Target, a phage tail fiber protein from Nocardiaceae (possibly one domain of it): MAIATTGLKNTMCDAYKGAGTWLSLHTSSPGSTGANEATGGSPAYARKQTTWGTSSGGAVTGTSVTFDVAAGTYTHWGLWTASSGGTYLDGGALSASQSPGAQSQIVAPITYTQT
Starting binder, a nanobody: QVQLQESGGGLVQPGGSLRLSCAASGRTDNIILMSWFRQAPGKEREFVAVAVWPTGKTFYADSVQGRFTVSRDDAKNTVYLQMNSLKPEDTAVYYCAIEKSIGDGVREDYWGQGTQVTVSA

Folding the sequences together gives this model.
């Protein structure tokens, strides 16, 4: 027996967005620790900060961020408490793998949905 | 698969304290949130508290703020709910739940069977 109202889902979204705002890219699954984070490049790869919007309809979307990346294959995203170091909070696969052949930029939106 | 087991419920007098436990077993990698909910007879299930699993950061419903505290033991994959200054209105079945990431921004929810807390006036 689970009663999942939109109001309750939005409360969980509010908890999620309060945990962290820094996004990362990864060359393979981050696992449970945030492994395989991107590195290198000129401009160098760095995490980018999203701004979370309003929780509504059981979901919340952060603003898209733009990563500078070296040539390589990027398959996953991560969420962190800080721009460097910090605590790995969450991650998932990108909607499609990105494999630039040279230094490039990758734009990533983020949505959290409480189901 | 994740299995959740709540424990620590019981009968207590108003003003008393109880400590609930929620132990997670099975595939416990990538837990994002671990939450407590409660449901009194004839009422909708309501949010009580949530912990962000990797950091331990916590959030509480207004009705329990200052009286309930969530903590965790990472070595045991266990979350605790310390309930102080209990009131008859806290009488409910308390459920533990986790949200776990399974990739691509997709989450799965797992729920325990619940533990009864009764605060008798």
């Amino acid at each position: 027996m689970a009663i999942a109202t939109t109001g309750l889902k939005n409360t969980m979204c509010d908890a999620y967005k309060g945990a962290g705002t820094w996004l990362s890219l990864h060359t393979s699954s981050p696992g449970s620790t945030g492994a395989n984070e991107a590195t290198g490049g000129s401009p160098a790869y760095a995490r980018k900060q999203t701004t979370w919007g309003t929780s509504s309809g059981g979901a919340v979307t952060g603003t898209s961020v733009t990563f500078d990346v070296a040539a390589g294959t990027y398959t996953h995203w991560g969420l962190w408490t800080a721009s460097s170091g910090g605590t790995y909070l969450d991650g998932g696969a990108l909607s499609a793998s990105q494999s630039p052949g040279a230094q490039s930029q990758i734009v990533a939106p983020i949505t959290y949905t409480q189901t | 698969q994740v299995q959740l087991q709540e424990s620590g419920g019981g009968l207590v007098q108003p003003g008393g304290s109880l400590r609930l436990s929620c132990a997670a077993s099975g595939r416990t990698d990538n837990i994002i949130l671990m939450s407590w909910f409660r449901q009194a007879p004839g009422k909708e299930r309501e949010f009580v508290a949530v912990a962000v699993w990797p950091t331990g950061k916590t959030f509480y419903a207004d009705s329990v703020q200052g009286r309930f505290t969530v903590s965790r033991d990472d070595a045991k994959n266990t979350v605790y709910l310390q309930m102080n200054s209990l009131k008859p209105e806290d009488t409910a079945v308390y459920y533990c739940a986790i949200e776990k990431s399974i990739g691509d921004g997709v989450r799965e929810d797992y729920w325990g069977q619940g533990t009864q807390v009764t605060v008798s006036a």

Everything below is computed, not measured: each structure is a model, and each effect on affinity is read from how a structure prediction model rates the interface.

The first mutant carries two swaps, I32→R in CDR1 and D104→K in CDR3, with residues numbered sequentially along the chain. The starting design has no confidently placed interface, so what I32 and D104 touch on the target can't be said. With both swaps in place, predicted affinity decreases, and the starting design remains the best design so far. The mutant gives no trustworthy pose either, so the contacts can't explain the drop. Both swaps add positive charge, and one of them also removes a greasy side chain, but the pair doesn't show which change matters.

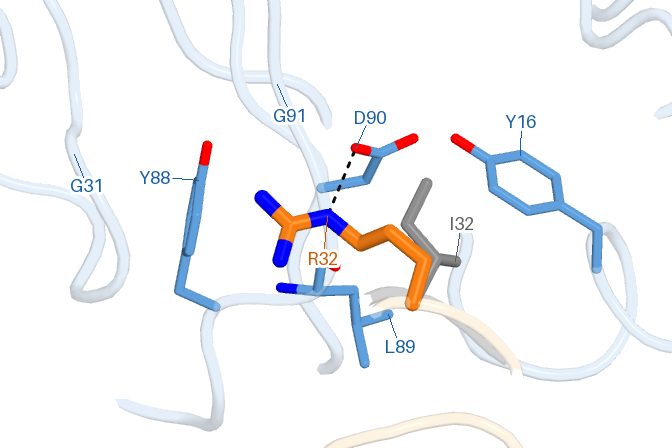
I32→R in the binder, with the old side chain in gray, the new one in orange and target residues Y16, G31, Y88, L89, D90 and G91 in blue. In every panel, a dashed line is a polar contact in that particular model; some don't hold up in repeat predictions, and the text doesn't count them.

The second mutant has a single swap, E99→M in CDR3. Here too, the contacts of the old glutamate are unknown. Predicted affinity increases, and the M99 design becomes the best design so far. It also comes with a confident pose, in which M99 packs against two of the target's aromatic residues, Y16 and Y112. A likely reason is that a flexible, greasy side chain suits those rings better than a charged one does.

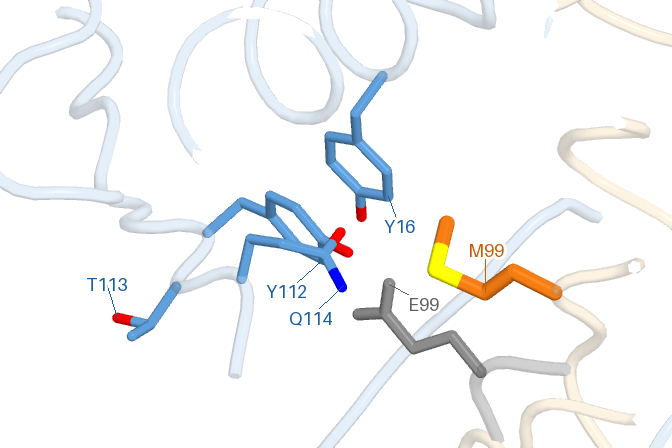
E99→M in the binder, near target residues Y16, Y112, T113 and Q114.

Next come two swaps in CDR2, T55→N and F59→G. In the best design so far, T55 makes only marginal contact with the target's G18 and A19, while F59 packs against D14 and A15. Predicted affinity decreases for the double mutant, so both original residues stay. The confident pose is lost, leaving no new contacts to read. Glycine has no side chain to replace the phenylalanine ring, which may well contribute, though the two swaps were not tested apart.

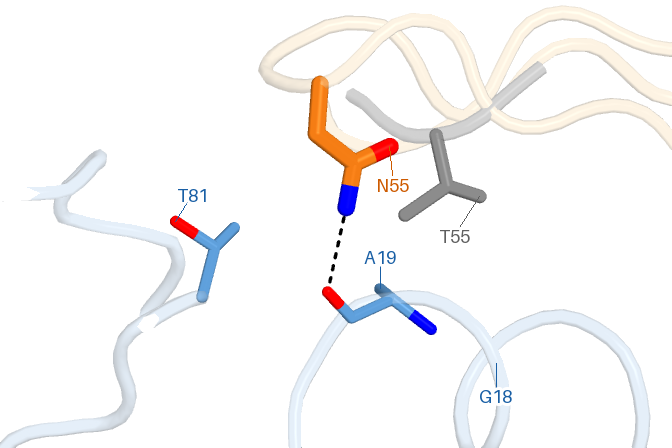
T55→N in the binder, near target residues G18, A19 and T81.

Another pair follows: N30→G in CDR1 and K57→R in CDR2. The side chain of N30 hydrogen-bonds to the backbone of the target's S32 and Y88, and it also packs against S32. K57 has no lasting contact with the target. This mutant's predicted affinity decreases, and the best design so far is unchanged. The model can't place the mutant with confidence. Glycine cannot make a side-chain hydrogen bond, so the loss of N30 is a plausible cause, while K57→R at least keeps its positive charge. Still, the two were only tried together.

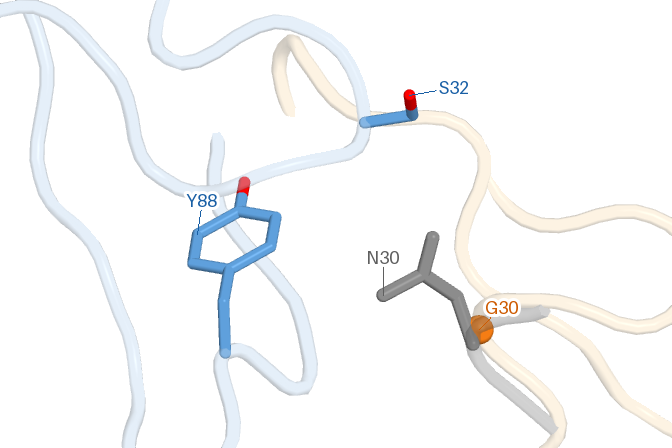
N30→G in the binder, with the mutant laid onto the earlier design's pose, near target residues S32 and Y88.

Two CDR3 positions change in the following mutant, M99→L and D104→Y. M99 is the residue packed against the target's Y16 and Y112, and D104 hydrogen-bonds to the target's S29. The result is a decrease in predicted affinity, and M99 and D104 are both kept. No reliable interface remains to inspect. Leucine is still greasy, whereas tyrosine replaces a small, negatively charged side chain with a bulky, neutral one. That makes position 104 the more obvious suspect, but the pair can't settle it.

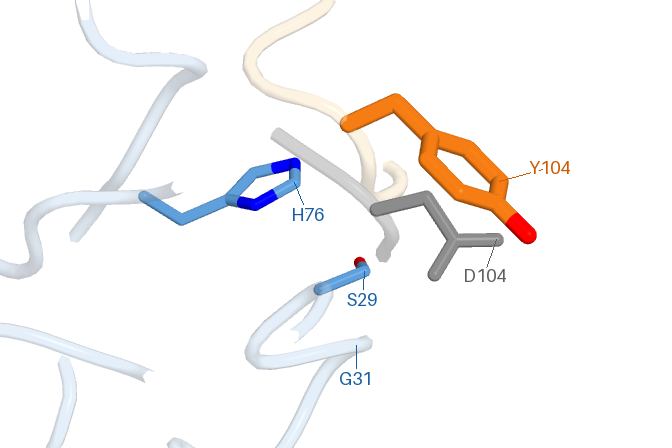
D104→Y in the binder, near target residues S29, G31 and H76.

P54→Y is a lone swap in CDR2. The proline packs against the target's L89. With tyrosine there, predicted affinity increases, and Y54 joins M99 in the best design so far. The new side chain still packs against L89 and now reaches T87 as well. Elsewhere, the binder's V50 picks up a contact with the target's M12. The larger aromatic side chain probably helps by covering more of the target's surface.

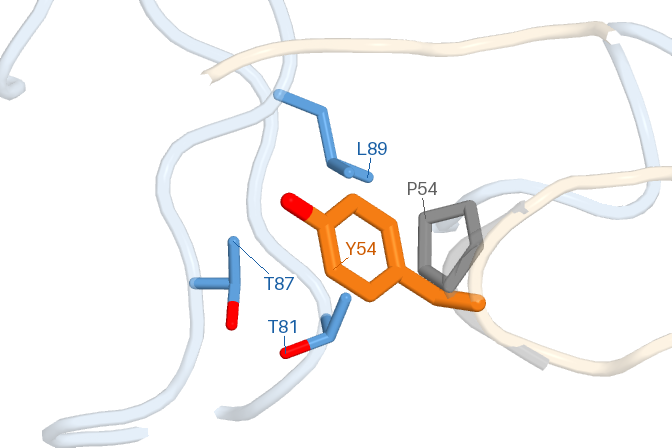
P54→Y in the binder, near target residues T81, T87 and L89.

The next mutant swaps S101→R in CDR3. S101 is a small residue that hydrogen-bonds to the target's D90 and packs against it. Predicted affinity decreases sharply, and the serine stays. The mutant has no confident pose. On charge alone, arginine facing an aspartate might look attractive, so the more likely problem is size: a long side chain has to fit where a very short one sat.

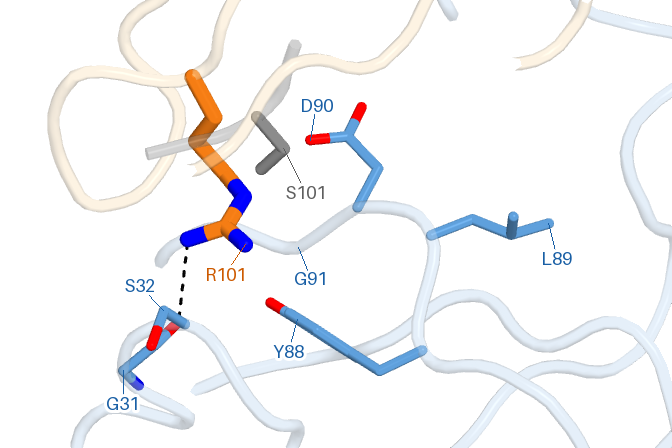
S101→R in the binder, near target residues G31, S32, Y88, L89, D90 and G91.

Now T55→Y in CDR2 is combined with D104→Y in CDR3. T55 only grazes the target's G18, while D104 hydrogen-bonds to both S29 and H76. Predicted affinity decreases for this mutant, and the best design so far carries on without either swap. This time the pose can be read. Y55 packs against the target's A19 and T81, more contact than the threonine had, while Y104 packs against S29 without the aspartate's hydrogen bonds. Losing those polar contacts may outweigh the extra packing, though the swaps aren't separated.

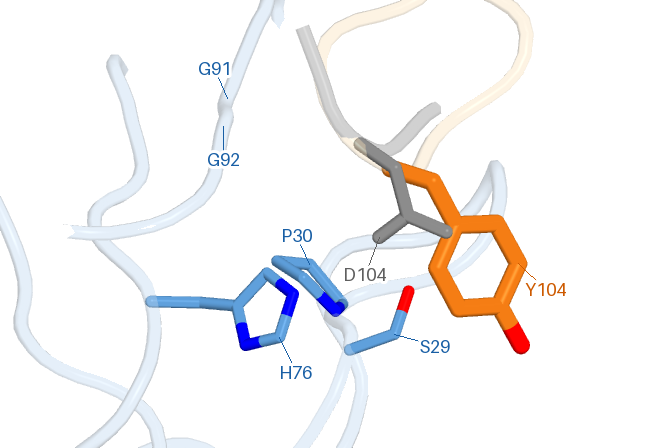
D104→Y in the binder, near target residues S29, P30, H76, G91 and G92.

G105→P tests the neighboring CDR3 position. G105 meets the target through its backbone, which hydrogen-bonds with the backbone of the target's G91. The swap brings a sharp decrease in predicted affinity, and the glycine is retained. The model offers no dependable pose for the mutant. Proline lacks the backbone N–H that other residues have, and its ring restricts the chain, so it is likely to be a poor fit for a spot that relies on backbone pairing.

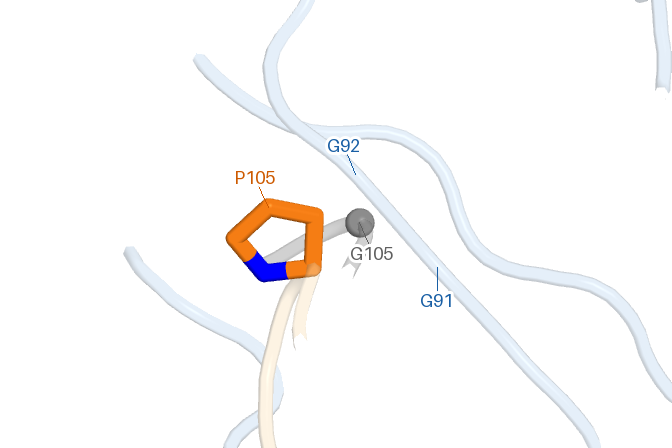
G105→P in the binder, near target residues G91 and G92.

Two neighbors in CDR1 change together in the next mutant, D29→E and N30→S. D29 has only slight contact with the target's S32. N30 uses its side chain to hydrogen-bond to the backbone of S32 and Y88, and it packs against S32. Predicted affinity increases, and both swaps enter the best design so far. E29 now hydrogen-bonds to S32 and packs against it, while S30 keeps a side-chain hydrogen bond to the backbone of S32 but not the one to Y88. The longer acidic side chain at 29 may simply reach the target better, although the share owed to each swap is unknown.

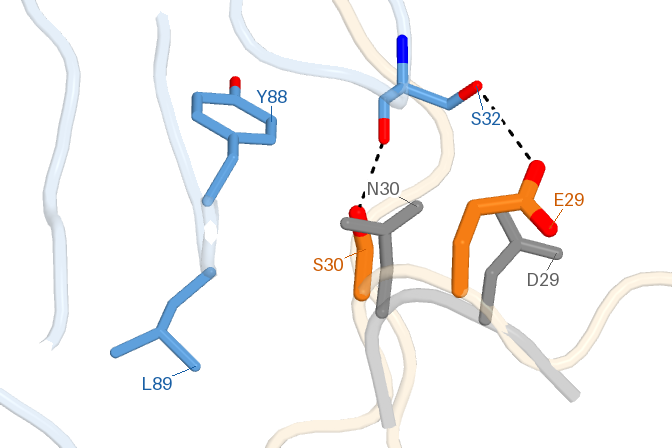
D29→E and N30→S in the binder, near target residues S32, Y88 and L89.

V52→F takes the work back to CDR2. V52 packs against three small target residues, A15, G18 and A19. Phenylalanine there decreases predicted affinity sharply, so valine stays in the best design so far. The confident pose disappears. Since valine already sits close against this part of the target, the large ring is probably too bulky for the space.

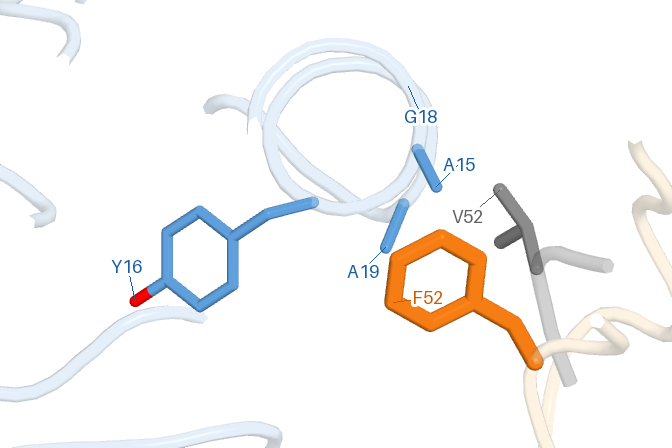
V52→F in the binder, near target residues A15, Y16, G18 and A19.

The same position gets a different residue in the next mutant, V52→L, together with R107→K in CDR3. V52 has the contacts just described. R107 forms a salt bridge with the target's D90 and packs against both D90 and Y112. The pair decreases predicted affinity by a large margin, and neither swap is kept. Again, no pose can be trusted. Leucine is larger than valine, which fits the idea of a tight spot at 52, and lysine keeps the positive charge at 107. Even so, a contribution from R107→K can't be excluded.

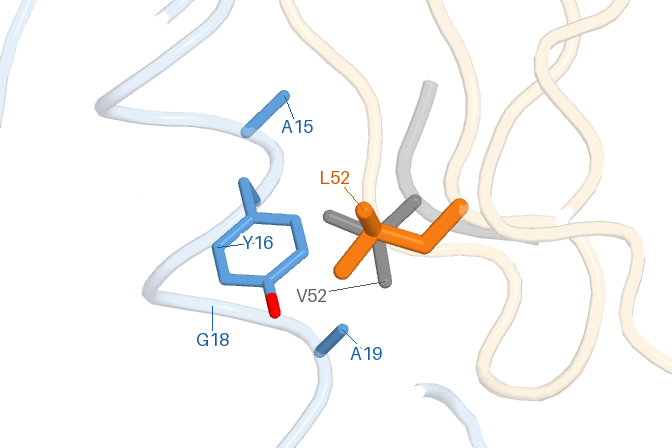
V52→L in the binder, near target residues A15, Y16, G18 and A19.

S101→R is then repeated, now in the design carrying E29 and S30. S101 still hydrogen-bonds to the target's D90 and packs against it. In this setting, too, the swap causes a steep decrease in predicted affinity, and S101 stays. The interface again can't be placed with confidence. The changed CDR1 does not make arginine acceptable, in keeping with a limit on size at this position.

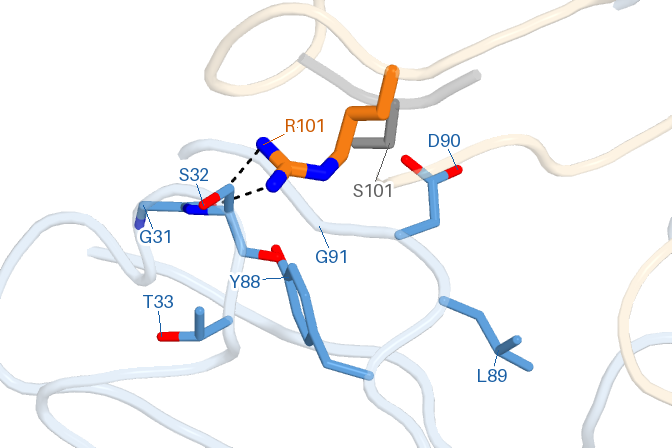
S101→R in the binder carrying E29 and S30, near target residues G31, S32, T33, Y88, L89, D90 and G91.

I32→M is a swap between two greasy residues in CDR1. I32 packs against the target's Y16, L89 and D90. Predicted affinity falls sharply with methionine, and the isoleucine remains. The mutant has no confident pose, so the contacts don't say why. Both side chains are hydrophobic and similar in size, which leaves shape as a possible cause: isoleucine is branched and fairly stiff, methionine straight and flexible.

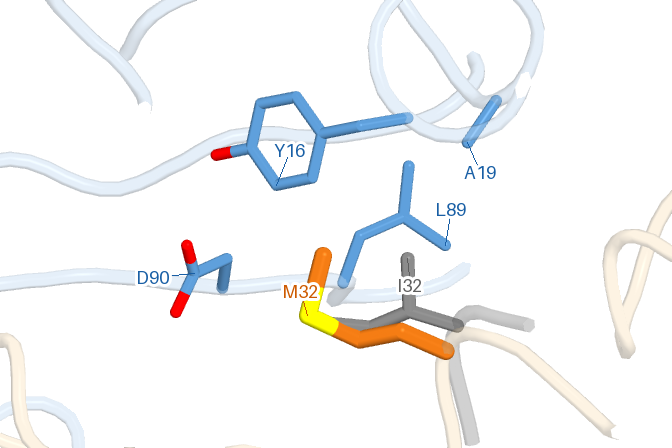
I32→M in the binder, near target residues Y16, A19, L89 and D90.

V50→I in CDR2 is paired with D104→Y in CDR3. V50 packs against the target's M12 and A15, and D104 hydrogen-bonds to S29. Together the swaps decrease predicted affinity sharply, leaving the best design so far as it was. Here the binder settles in a shifted pose. I50 keeps A15 but loses M12, and Y104 makes only faint contact with G91 and G92. The binder's F37, F47 and Y95 gain contacts with the target's L8, T11 and M1, respectively, while E29 and S30 lose theirs with S32. The new greasy contacts evidently don't make up for the change, but which swap drives the shift is unclear.

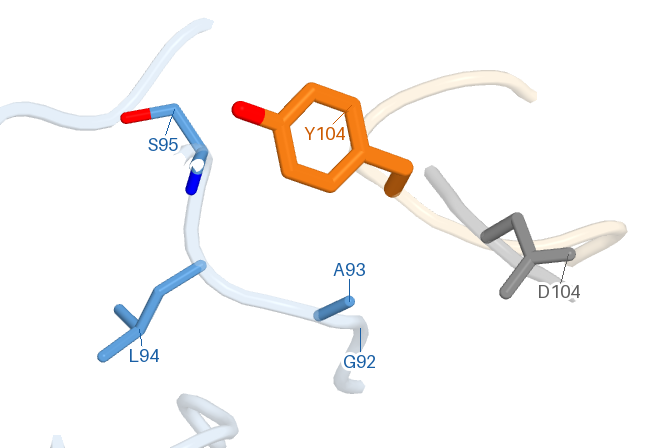
D104→Y in the binder, with the old binder laid onto the new pose, near target residues G92, A93, L94 and S95.

Position 52 changes once more, this time by V52→P alone. The valine still packs against the target's A15, G18 and A19. Predicted affinity increases greatly, and P52 enters the best design so far. Proline packs against the same three residues, so the contacts don't explain the size of the gain. It is compact, unlike phenylalanine and leucine, and its stiffness might help hold the loop in place, though nothing in the model confirms that.

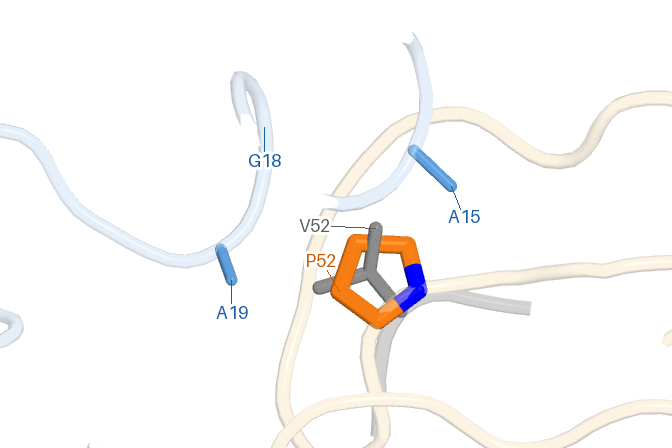
V52→P in the binder, near target residues A15, G18 and A19.

D109→T changes a residue near the end of CDR3. The side chain of D109 hydrogen-bonds to the backbone of the target's M1. Predicted affinity is essentially unchanged, and the best design so far keeps its aspartate. T109 has no lasting contact with the target. S30 also loses its hydrogen bond to the backbone of S32, and I32 its packing against L89. The hydrogen bond to M1 therefore seems to add little to the prediction.

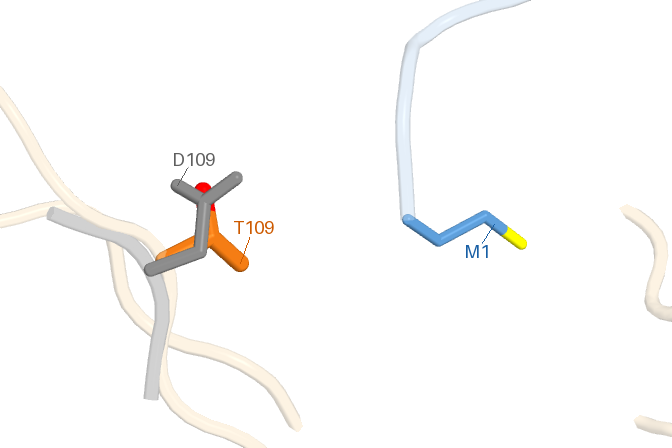
D109→T in the binder, near target residue M1.

The best design overall is the one with P52. It combines D29→E, N30→S, V52→P, P54→Y and E99→M, and its predicted affinity is far higher than that of the starting design.
Final design: QVQLQESGGGLVQPGGSLRLSCAASGRTESIILMSWFRQAPGKEREFVAVAPWYTGKTFYADSVQGRFTVSRDDAKNTVYLQMNSLKPEDTAVYYCAIMKSIGDGVREDYWGQGTQVTVSA

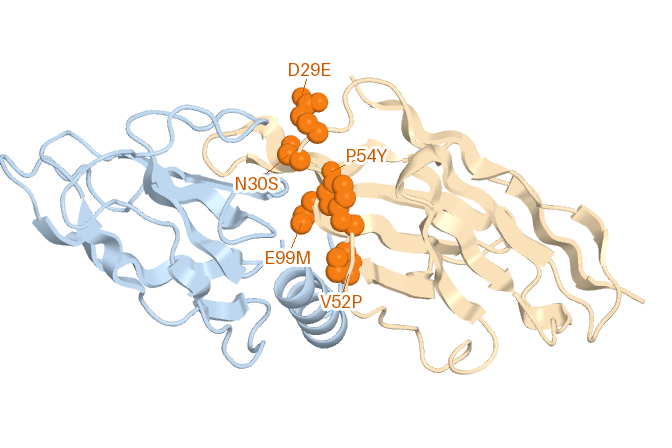
The whole final complex, with the target in pale blue, the binder in pale orange and the side chains that differ from the start shown as orange spheres.

For this target, the predictions favor a binder that joins a greasy center to a few well-placed polar contacts. In CDR1, I32 sits against the target's Y16, L89 and D90, and even methionine is a poor substitute. In CDR2, position 52 faces A15, G18 and A19 and calls for a compact residue: proline does best, valine is workable, and phenylalanine fails, as does leucine in its one paired test. Position 54 favors a broad aromatic side chain over T87 and L89. F59, packed against T11, D14 and A15, looks worth keeping, though its only test came with a second swap.

In CDR3, methionine at 99 is favored over glutamate beside the target's aromatic residues. S101 should stay small next to D90, since arginine fails there twice despite its favorable charge. G105 should keep its backbone free to pair with G91, which argues against proline. R107 forms a salt bridge with D90 and is a sensible residue to preserve, but its only swap was tested alongside another.

Polar residues matter at the edges. Glutamate at 29 and serine at 30 both reach the target's S32, and they improved the prediction as a pair. D104, which hydrogen-bonds to S29 and H76, is best left alone: every mutant that replaced it was predicted to bind less well, though always with a second swap present. D109 appears more tolerant, so it may be a reasonable place to make changes for other reasons.